Mutating a minibinder against a LIM domain protein

The target is a LIM zinc-binding domain-containing protein from Heteroderinae.

Target sequence: MSMNFGSGGTSPNAKCEICEAEVKPSEKLVVEKHTMHSKCFKCAFCDVKLSVGACAMEPYLLPRYGPLFFCTDHMLTPPAQKKEQIIKKGYKEKGKKRA

Starting binder: NPMNRYEVYKIFLESQADLYEMLEGSERIPERAWREFLREFRKLAREARRKGVSERELRREFRKLVRKMVRKYRAQQ

This is the structural model for those sequences.
């Protein structure tokens, strides 16, 4: 298909990369090229609400768990500890999205 | 324009993720070693912002710090 990952490729089926449910345009937030619900933009460690510019995604977790963001209190937490905490909180691997 | 603080942190986290993946399967990085790593990282980030160091130069410094940590961690094993 000619429709590849163009910069302006708006998907008719936008999907939250945090909870994997459909995202309505009114609920849509894009952070660092990742689409999500505004309500899903929370620290994966402690659930505090995040602000752009005061959080960071953990790249170690991206391939298996997706783009999980962490607040200023937890963004520099060691990756192994982040992984242990999100597993404890019930985050699941993204199934078929293995790199 | 110079990188803001969070862009610096993201570059650091990317470098660390690569290192951690390379060390996967041996042993966990000790928490104390991690704290030392963060302390040195913050020092480098502060100096980079003060001096206006380029992104390329900052990535090079982060990789040097990561290699130093790997050598230190392996020498303690």
């Amino acid at each position: 298909m000619s429709m590849n990952f163009g910069s302006g490729g708006t998907s008719p089926n936008a999907k939250c990369e945090i909870c994997e449910a459909e995202v309505k345009p009114s609920e849509k937030l894009v952070v660092e090229k990742h689409t999500m619900h505004s309500k899903c933009f929370k620290c994966a460690f402690c659930d505090v609400k995040l602000s752009v510019g005061a959080c960071a995604m953990e790249p170690y977790l991206l391939p298996r768990y997706g783009p999980l963001f962490f607040c200023t209190d937890h963004m520099l937490t060691p990756p192994a500890q982040k992984k242990e905490q999100i597993i404890k909180k019930g985050y699941k691997e993204k199934g078929k999205k293995r790199a | 324009n110079p990188m803001n603080r969070y862009e610096v942190y993201k570059i650091f986290l990317e470098s660390q993720a690569d290192l951690y993946e390379m060390l996967e399967g041996s042993e966990r990085i000790p928490e104390r070693a991690w704290r030392e790593f963060l302390r040195e990282f913050r020092k480098l980030a502060r100096e980079a912002r003060r001096k206006g160091v380029s992104e390329r130069e900052l990535r090079r410094e982060f990789r040097k710090l990561v290699r130093k940590m790997v050598r230190k961690y392996r020498a303690q094993q």

All the structures and outcomes here are computed predictions, and none has been tested in an experiment.

1. Problem: The first mutant carries A17->E and W34->E. Binder A17, in helix 1, rests against target P59 and Y60. Binder W34, in helix 2, lies against target P78 and hydrogen-bonds to the backbone of L76. Does predicted binding get worse or better? Solution: Much worse, most likely. The mutant cannot be placed reliably on the target. Both mutations put a negative charge against largely nonpolar surface, which may be costly, but their effects cannot be separated. We keep the starting design.

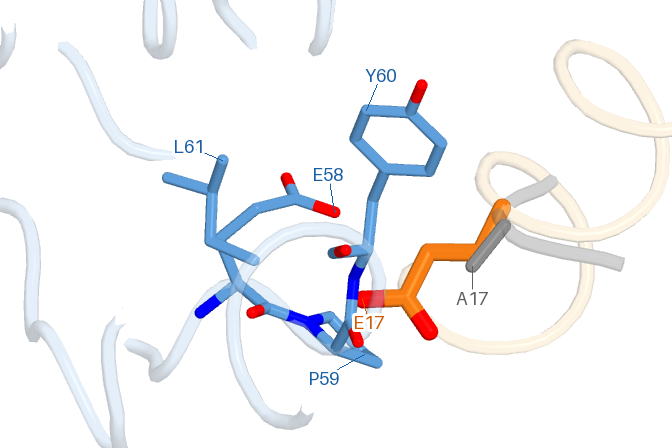
A17->E near target P59 and Y60, with the mutant overlaid on the earlier pose; in all close-ups the old side chain is gray, the new one orange and the target blue. The close-ups each come from a single predicted structure, whose polar contacts are dashed; the description keeps to bonds found in a majority of the models.

2. Problem: Next come E21->Q, in helix 1, and L38->F, in helix 2. E21 only grazes target Y60, while L38 sits against target L76. Is this mutant predicted to bind worse than the best design so far? Solution: No, it is about equivalent. Q21 settles against Y60, and binder Y6 gains contact with target A56 and a hydrogen bond to the C55 backbone. However, F38 has no lasting contact, and binder W34 loses target P78. The gains and losses plausibly cancel, and neither mutation is kept.

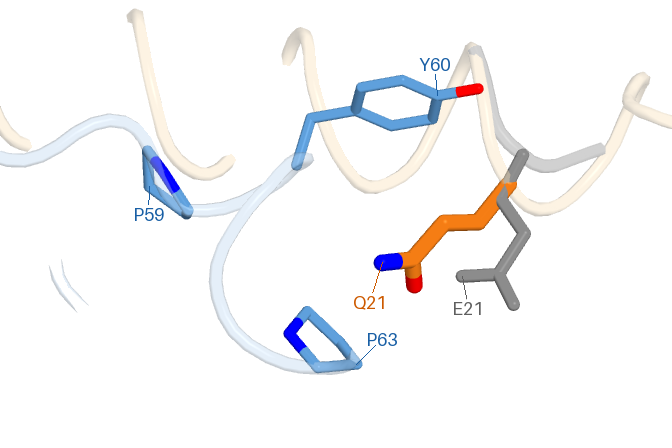
E21->Q beside target P59, Y60 and P63.

3. Problem: Binder V8 lies in helix 1 and makes no consistent contact with the target. In which direction does V8->A push predicted binding? Solution: Downward. A8 does not engage the target either, so the contacts offer no explanation. The smaller side chain might alter packing within the binder, but that is a guess. V8 stays.

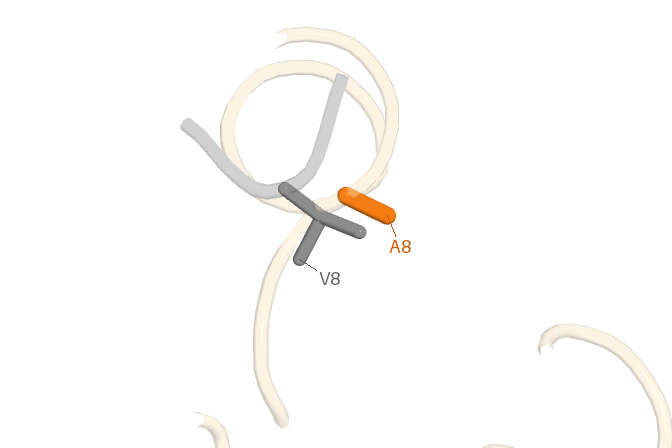
V8->A, with no target residue near enough to be drawn.

4. Problem: Two helix 2 residues touch the target only lightly, E31 at target Q81 and F41 at target L76. Should we expect E31->Q with F41->N to boost binding? Solution: No, expect a decline. The model finds no dependable bound arrangement. Replacing a large hydrophobic ring with a small polar amide may loosen the binder's core, although the lost charge at position 31 could also matter. We discard both.

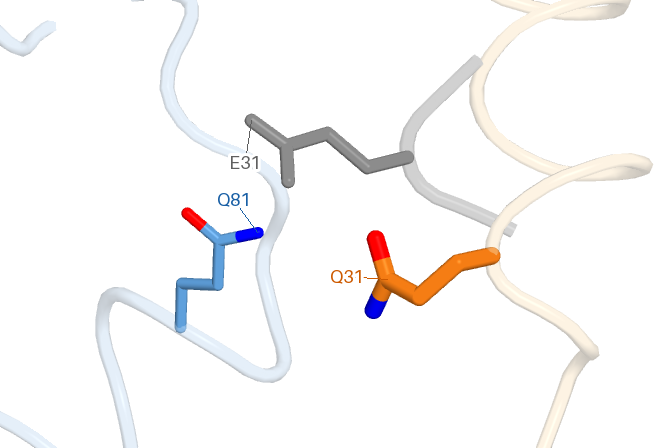
E31->Q beside target Q81.

5. Problem: Binder K10, in helix 1, forms a salt bridge with target E32. Does K10->P leave the target bound more firmly in the prediction? Solution: No, far less firmly, and the binder's placement becomes uncertain. Proline cannot pair with glutamate, and it lacks the backbone NH that a helix needs for hydrogen bonding. The mutation probably both removes the bridge and distorts helix 1. K10 is retained.

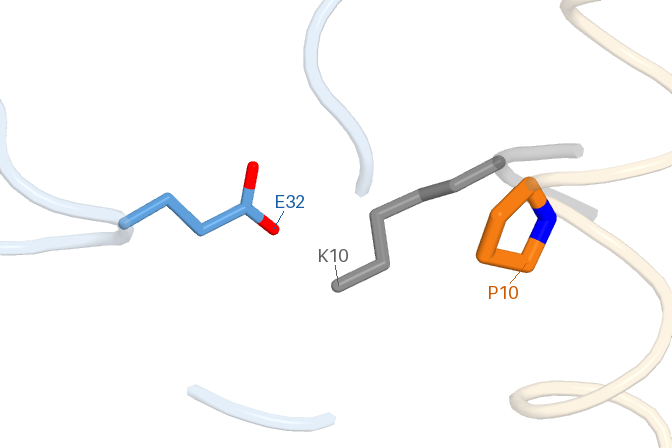
K10->P opposite target E32.

6. Problem: In helix 1, Y9 lies against target M75 and L76, and A17 against target P59 and Y60. With Y9->E and A17->T, does modelled binding get worse or better? Solution: Much worse, most likely, with no convincing complex. Glutamate is a poor substitute for an aromatic ring beside methionine and leucine, and branched threonine may crowd the spot that alanine fits. Both mutants that enlarge A17 have done badly, but each also carries a second mutation. Neither change is adopted.

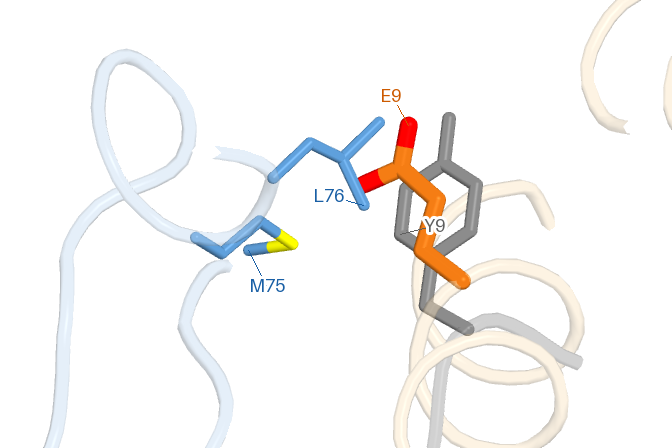
Y9->E facing target M75 and L76.

7. Problem: This mutant combines L13->G with W34->R. L13, in the middle of helix 1, contacts target P59, and W34 meets target P78 and the L76 backbone. Is it expected to bind worse than the best design so far? Solution: Yes, far worse. No trustworthy pose emerges. Glycine removes a hydrophobic side chain and tends to destabilize helices, while arginine trades a ring for a flexible, charged chain. This mutant alone cannot tell us which matters, and the starting design remains our reference.

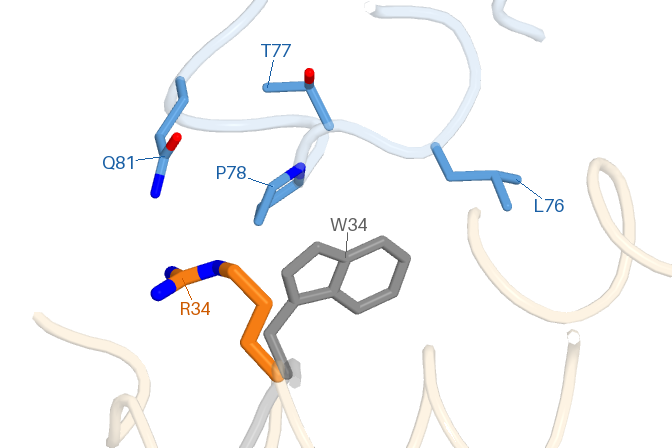
W34->R near target L76, T77, P78 and Q81, with the mutant overlaid on the earlier pose.

8. Problem: Now W34->R is paired with E24->G. W34 still has its contacts with target P78 and the L76 backbone, while E24, in the loop after helix 1, has no regular partner on the target. Which way does the pair push predicted binding? Solution: Upward, by a large margin. R34 keeps the P78 contact, though not the hydrogen bond. G24 stays clear of the target, but nearby binder S26 now rests against target Y60 and makes a backbone hydrogen bond to it. Glycine may let the loop bend toward Y60, yet neither mutation is tested alone. Since arginine can be accommodated here, suspicion for mutant 7 shifts toward L13->G. Both mutations enter the best design so far.

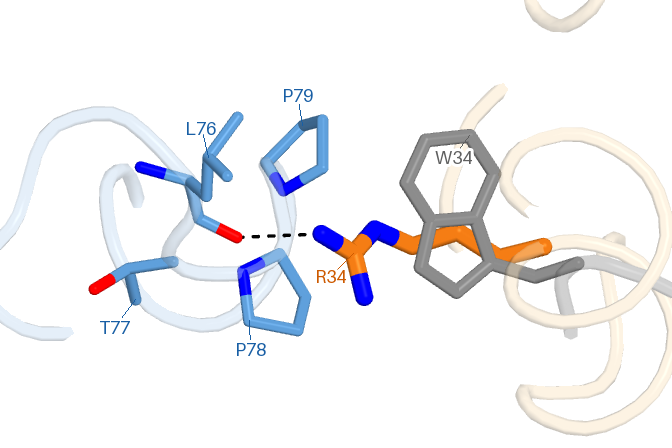
W34->R near target L76, P78 and P79, with the old binder overlaid on the new pose.

9. Problem: In the updated design, binder K10 pairs with target E32, and binder E21 leans on target Y60. Should we expect K10->V with E21->K to boost binding? Solution: No, expect a steep decline. The model cannot settle on a bound position. Valine, like proline before it, cannot form the salt bridge, which fits the idea that E32 wants a positive partner. The charge reversal at position 21 may contribute too. We drop both.

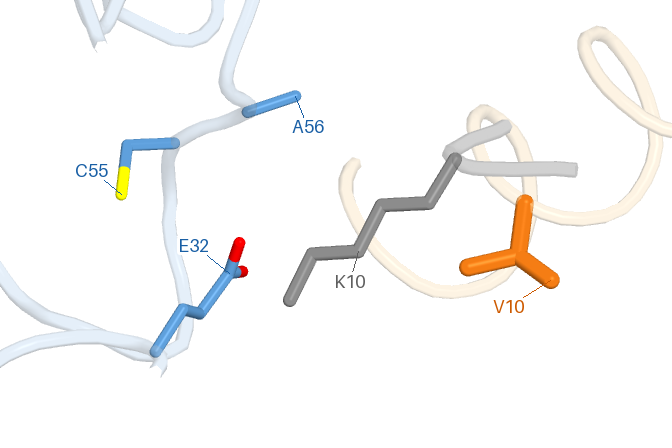
K10->V near target E32, C55 and A56.

10. Problem: Consider L13->A with V70->I. L13 touches target P59, whereas V70, in helix 3, has no stable contact with the target. Is the target predicted to be held more firmly? Solution: No, far less firmly, and no reliable pose is found. Alanine favors helices, so if position 13 is responsible, the missing hydrophobic bulk is a likelier cause than a weakened helix. An effect of V70->I cannot be excluded. Neither goes forward.

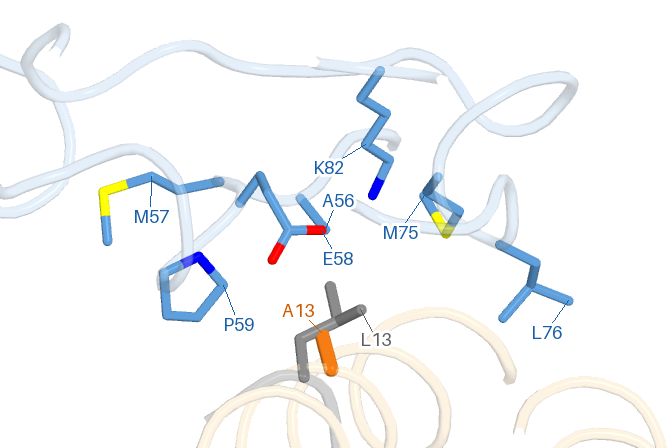
L13->A facing target P59, with E58, M75 and L76 around it.

11. Problem: Here we have L13->V and S26->Y. L13 contacts target P59. Loop residue S26 touches target Y60 and A80 and makes a backbone hydrogen bond to Y60. Does computed binding get worse or better? Solution: Much worse, most likely. V13 touches target A56, E58 and P59. Y26 lies against target Y60, P79 and A80, and hydrogen-bonds to the A80 backbone in place of Y60. Meanwhile binder Y20 and E21 both lose Y60. The shorter valine or the bulky tyrosine may shift how helix 1 sits, so new contacts need not mean a better fit. Both are rejected.

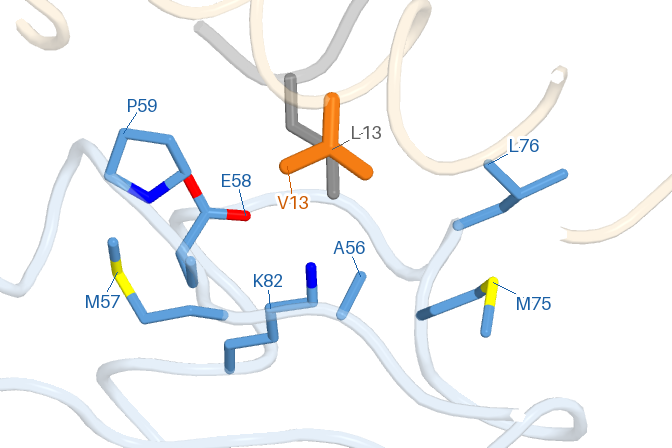
L13->V among target A56, E58, P59 and L76.

12. Problem: L13->G is now joined by Y73->K. L13 rests on target P59, and Y73, in helix 3, makes no persistent target contact. Is this mutant predicted to bind worse than the best design so far? Solution: Yes, far worse, with no well-defined complex. Y73->K may do harm of its own, but every mutant that shrinks L13 has fallen sharply, whatever accompanies it. Lost packing against P59 is the simplest shared explanation. Our reference is unchanged.

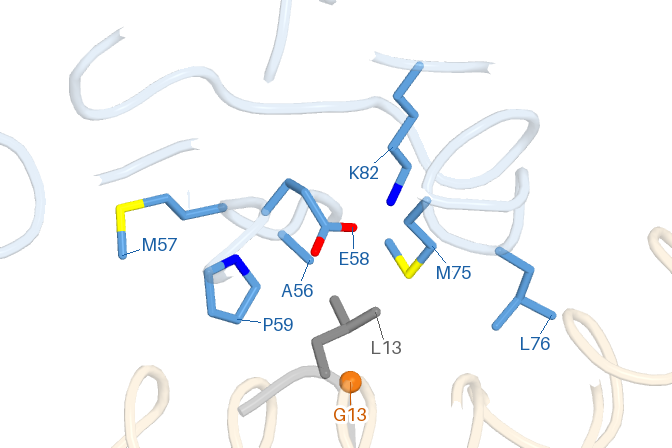
L13->G opposite target P59, with M57, M75 and L76 nearby.

13. Problem: Neither F37, in binder helix 2, nor F62, in helix 3, maintains contact with the target. In which direction do F37->L and F62->M push predicted binding? Solution: Upward. L37 and M62 make no lasting target contacts either, so the interface does not explain the gain. Slimmer, more flexible hydrophobic side chains may let the binder's helices nest better, though we cannot credit either one separately. Both join the best design so far.

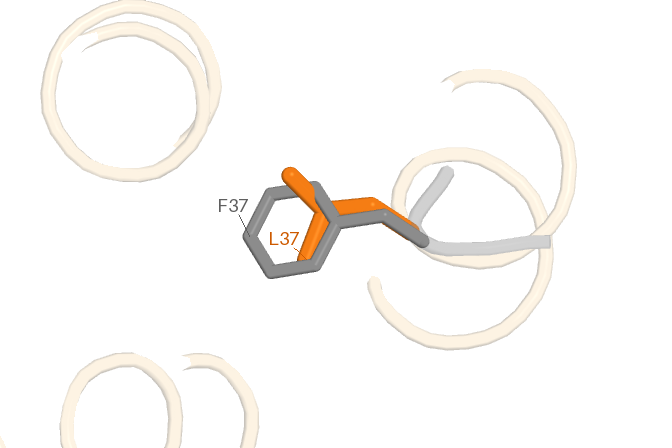
F37->L, with no target residue within drawing range.

14. Problem: Binder L13 still sits against target P59. Should we expect the single mutation L13->Y to boost binding? Solution: No, expect a large decline. The mutant has no credible placement on the target, and this time position 13 alone is responsible. Aromatic rings often stack well on proline, but tyrosine is probably too bulky or too polar for this site. Together with the smaller replacements, that suggests a space closely fitted to leucine, which we keep.

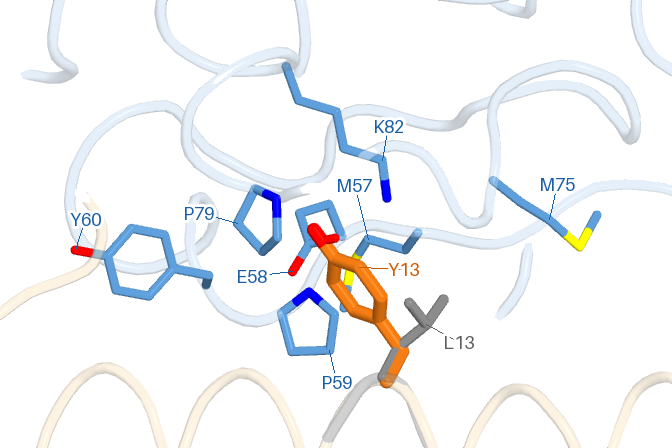
L13->Y near target E58, P59, M75 and K82, with the mutant overlaid on the earlier pose.

15. Problem: The next pair is L13->I and G25->N. L13 contacts target P59, and loop residue G25 just brushes target Y60. Does the model have the target bound more firmly? Solution: No, less firmly. I13 touches target P59, M75 and L76, and binder K10 gains target A56. But N25 has no regular contact, and binder E21 and S26 no longer lie against Y60. Isoleucine keeps leucine's size, perhaps explaining the milder drop than with other replacements. Its branching may still shift the helix, or asparagine may reshape the loop. Neither is kept.

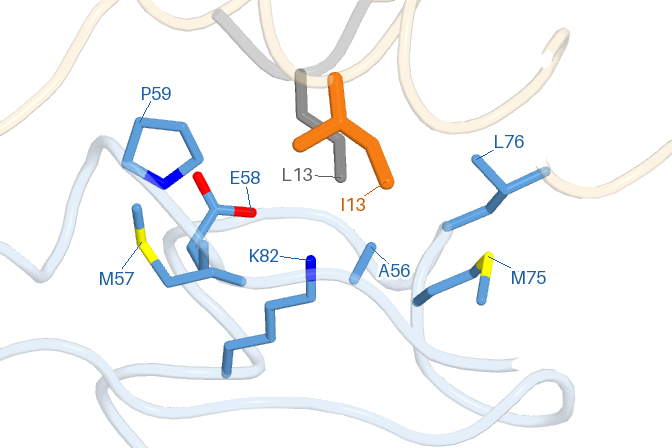
L13->I near target P59, M75 and L76.

16. Problem: Binder E14, in helix 1, also lies against target P59. Does predicted binding get worse or better with E14->Q? Solution: Better, most likely. Q14 keeps the same contact, so no new interaction accounts for the gain. Glutamine has nearly the shape of glutamate without the charge, which may be more comfortable beside nonpolar P59 and its acidic neighbor, target E58. Q14 becomes part of the best design so far.

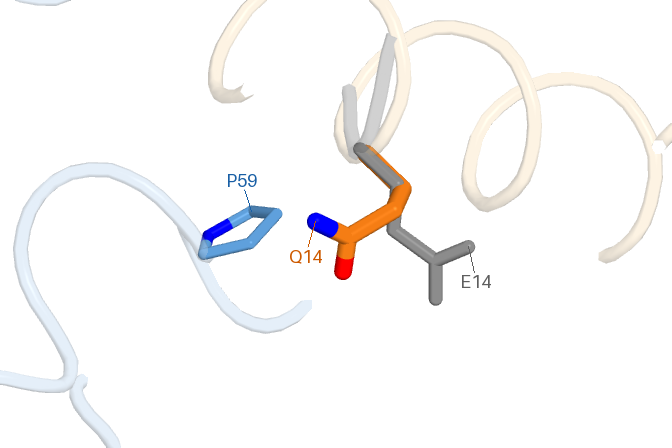
E14->Q beside target P59.

17. Problem: This mutant combines V8->A with the reversal Q14->E. V8 has no consistent target contact, and Q14 rests on target P59. Is it predicted to bind worse than the best design so far? Solution: No, it is roughly equivalent. A8 remains out of contact, and E14 only skims P59. Mutants 3 and 16 would suggest a loss, and the contacts do not explain its absence. The effects may depend on the surrounding sequence, so our preferences at both positions are tentative. We stay with V8 and Q14.

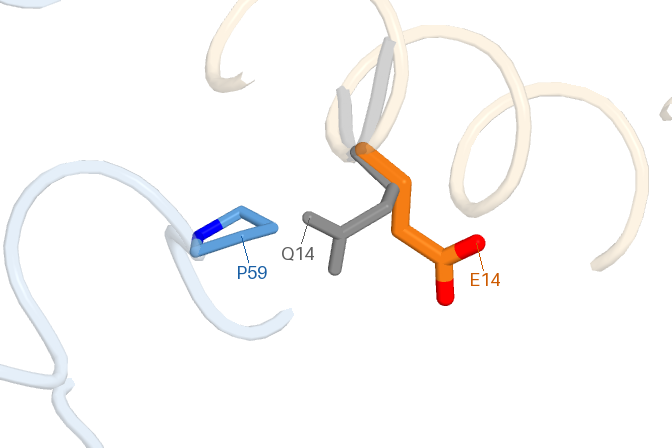
Q14->E next to target P59.

18. Problem: Binder S26 touches target Y60 and makes a backbone hydrogen bond to it. Which way does S26->W push modelled binding? Solution: Downward. W26 preserves both interactions and also reaches target K83, but the salt bridge between binder E27 and K83 disappears. The large ring plausibly displaces a more useful charge pair. Along with tyrosine in mutant 11, this argues for a small residue here. S26 stays.

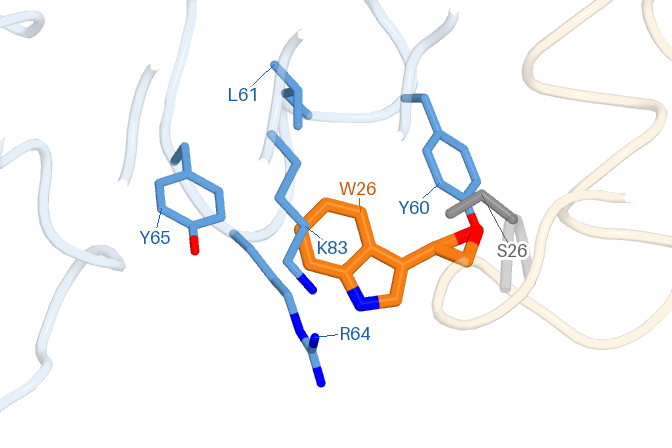
S26->W near target Y60, R64 and K83, with the old binder overlaid on the new pose.

19. Problem: Binder Y6, early in helix 1, contacts target G53, A54, T72 and M75, while binder R34 lies against target P78. Should we expect Y6->F with R34->Y to boost binding? Solution: No, expect a decline. F6 keeps the same neighbors, and Y34 holds P78 while adding a hydrogen bond to the target's L76 backbone. The contacts therefore do not explain the loss. The hydroxyl of Y6 or the charge of R34 may matter, but this pair cannot distinguish them. Neither mutation is adopted.

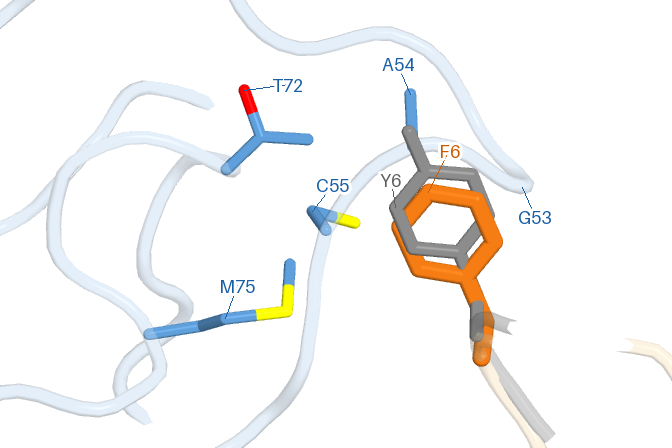
Y6->F among target G53, A54, T72 and M75.

The best design overall is mutant 16, which carries E14->Q, E24->G, W34->R, F37->L and F62->M. It is predicted to bind far better than the starting design, and its interface is modelled with confidence.

Final binder: NPMNRYEVYKIFLQSQADLYEMLGGSERIPERARRELLREFRKLAREARRKGVSERELRREMRKLVRKMVRKYRAQQ

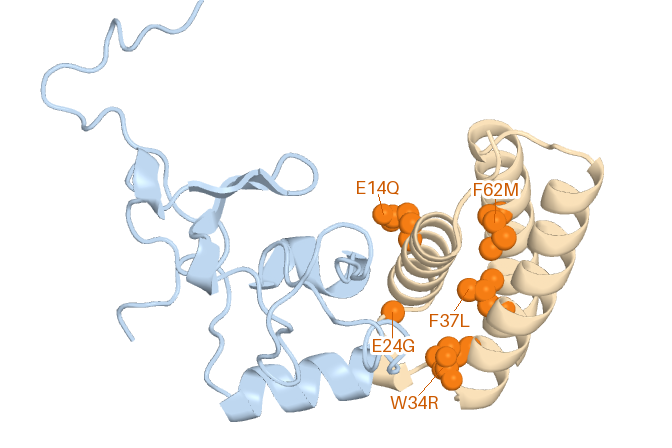
The final complex, with the target in pale blue, the binder in pale orange and the side chains that differ from the start as orange spheres.

What, then, does this target want? The predictions favor a largely hydrophobic face on binder helix 1. Aromatic Y6, Y9 and F12 together cover target G53, A54, T72, M75 and L76. L13 and a small A17 meet target P59, with neutral Q14 tentatively preferred beside them. A17, Y20 and E21 contact target Y60, while Q16 and Y20 reach target P79. Leucine at position 13 is the clearest preference, since every mutant replacing it ranks lower, although only tyrosine is tried alone.

Around that face, the predictions favor a positive residue at binder position 10 for target E32, a small S26 against target Y60, and an acidic E27 for target K83. G24 in the loop with R34 against target P78 is favored as a pair, as is L37 with M62 away from the interface. The models argue against proline or glycine at helix 1 contact positions, bulky rings at 13 or 26, and, less certainly, acidic side chains at 9, 17 or 34 or a polar one at 41. They also caution against adding contacts at the expense of those already made with target Y60 and K83.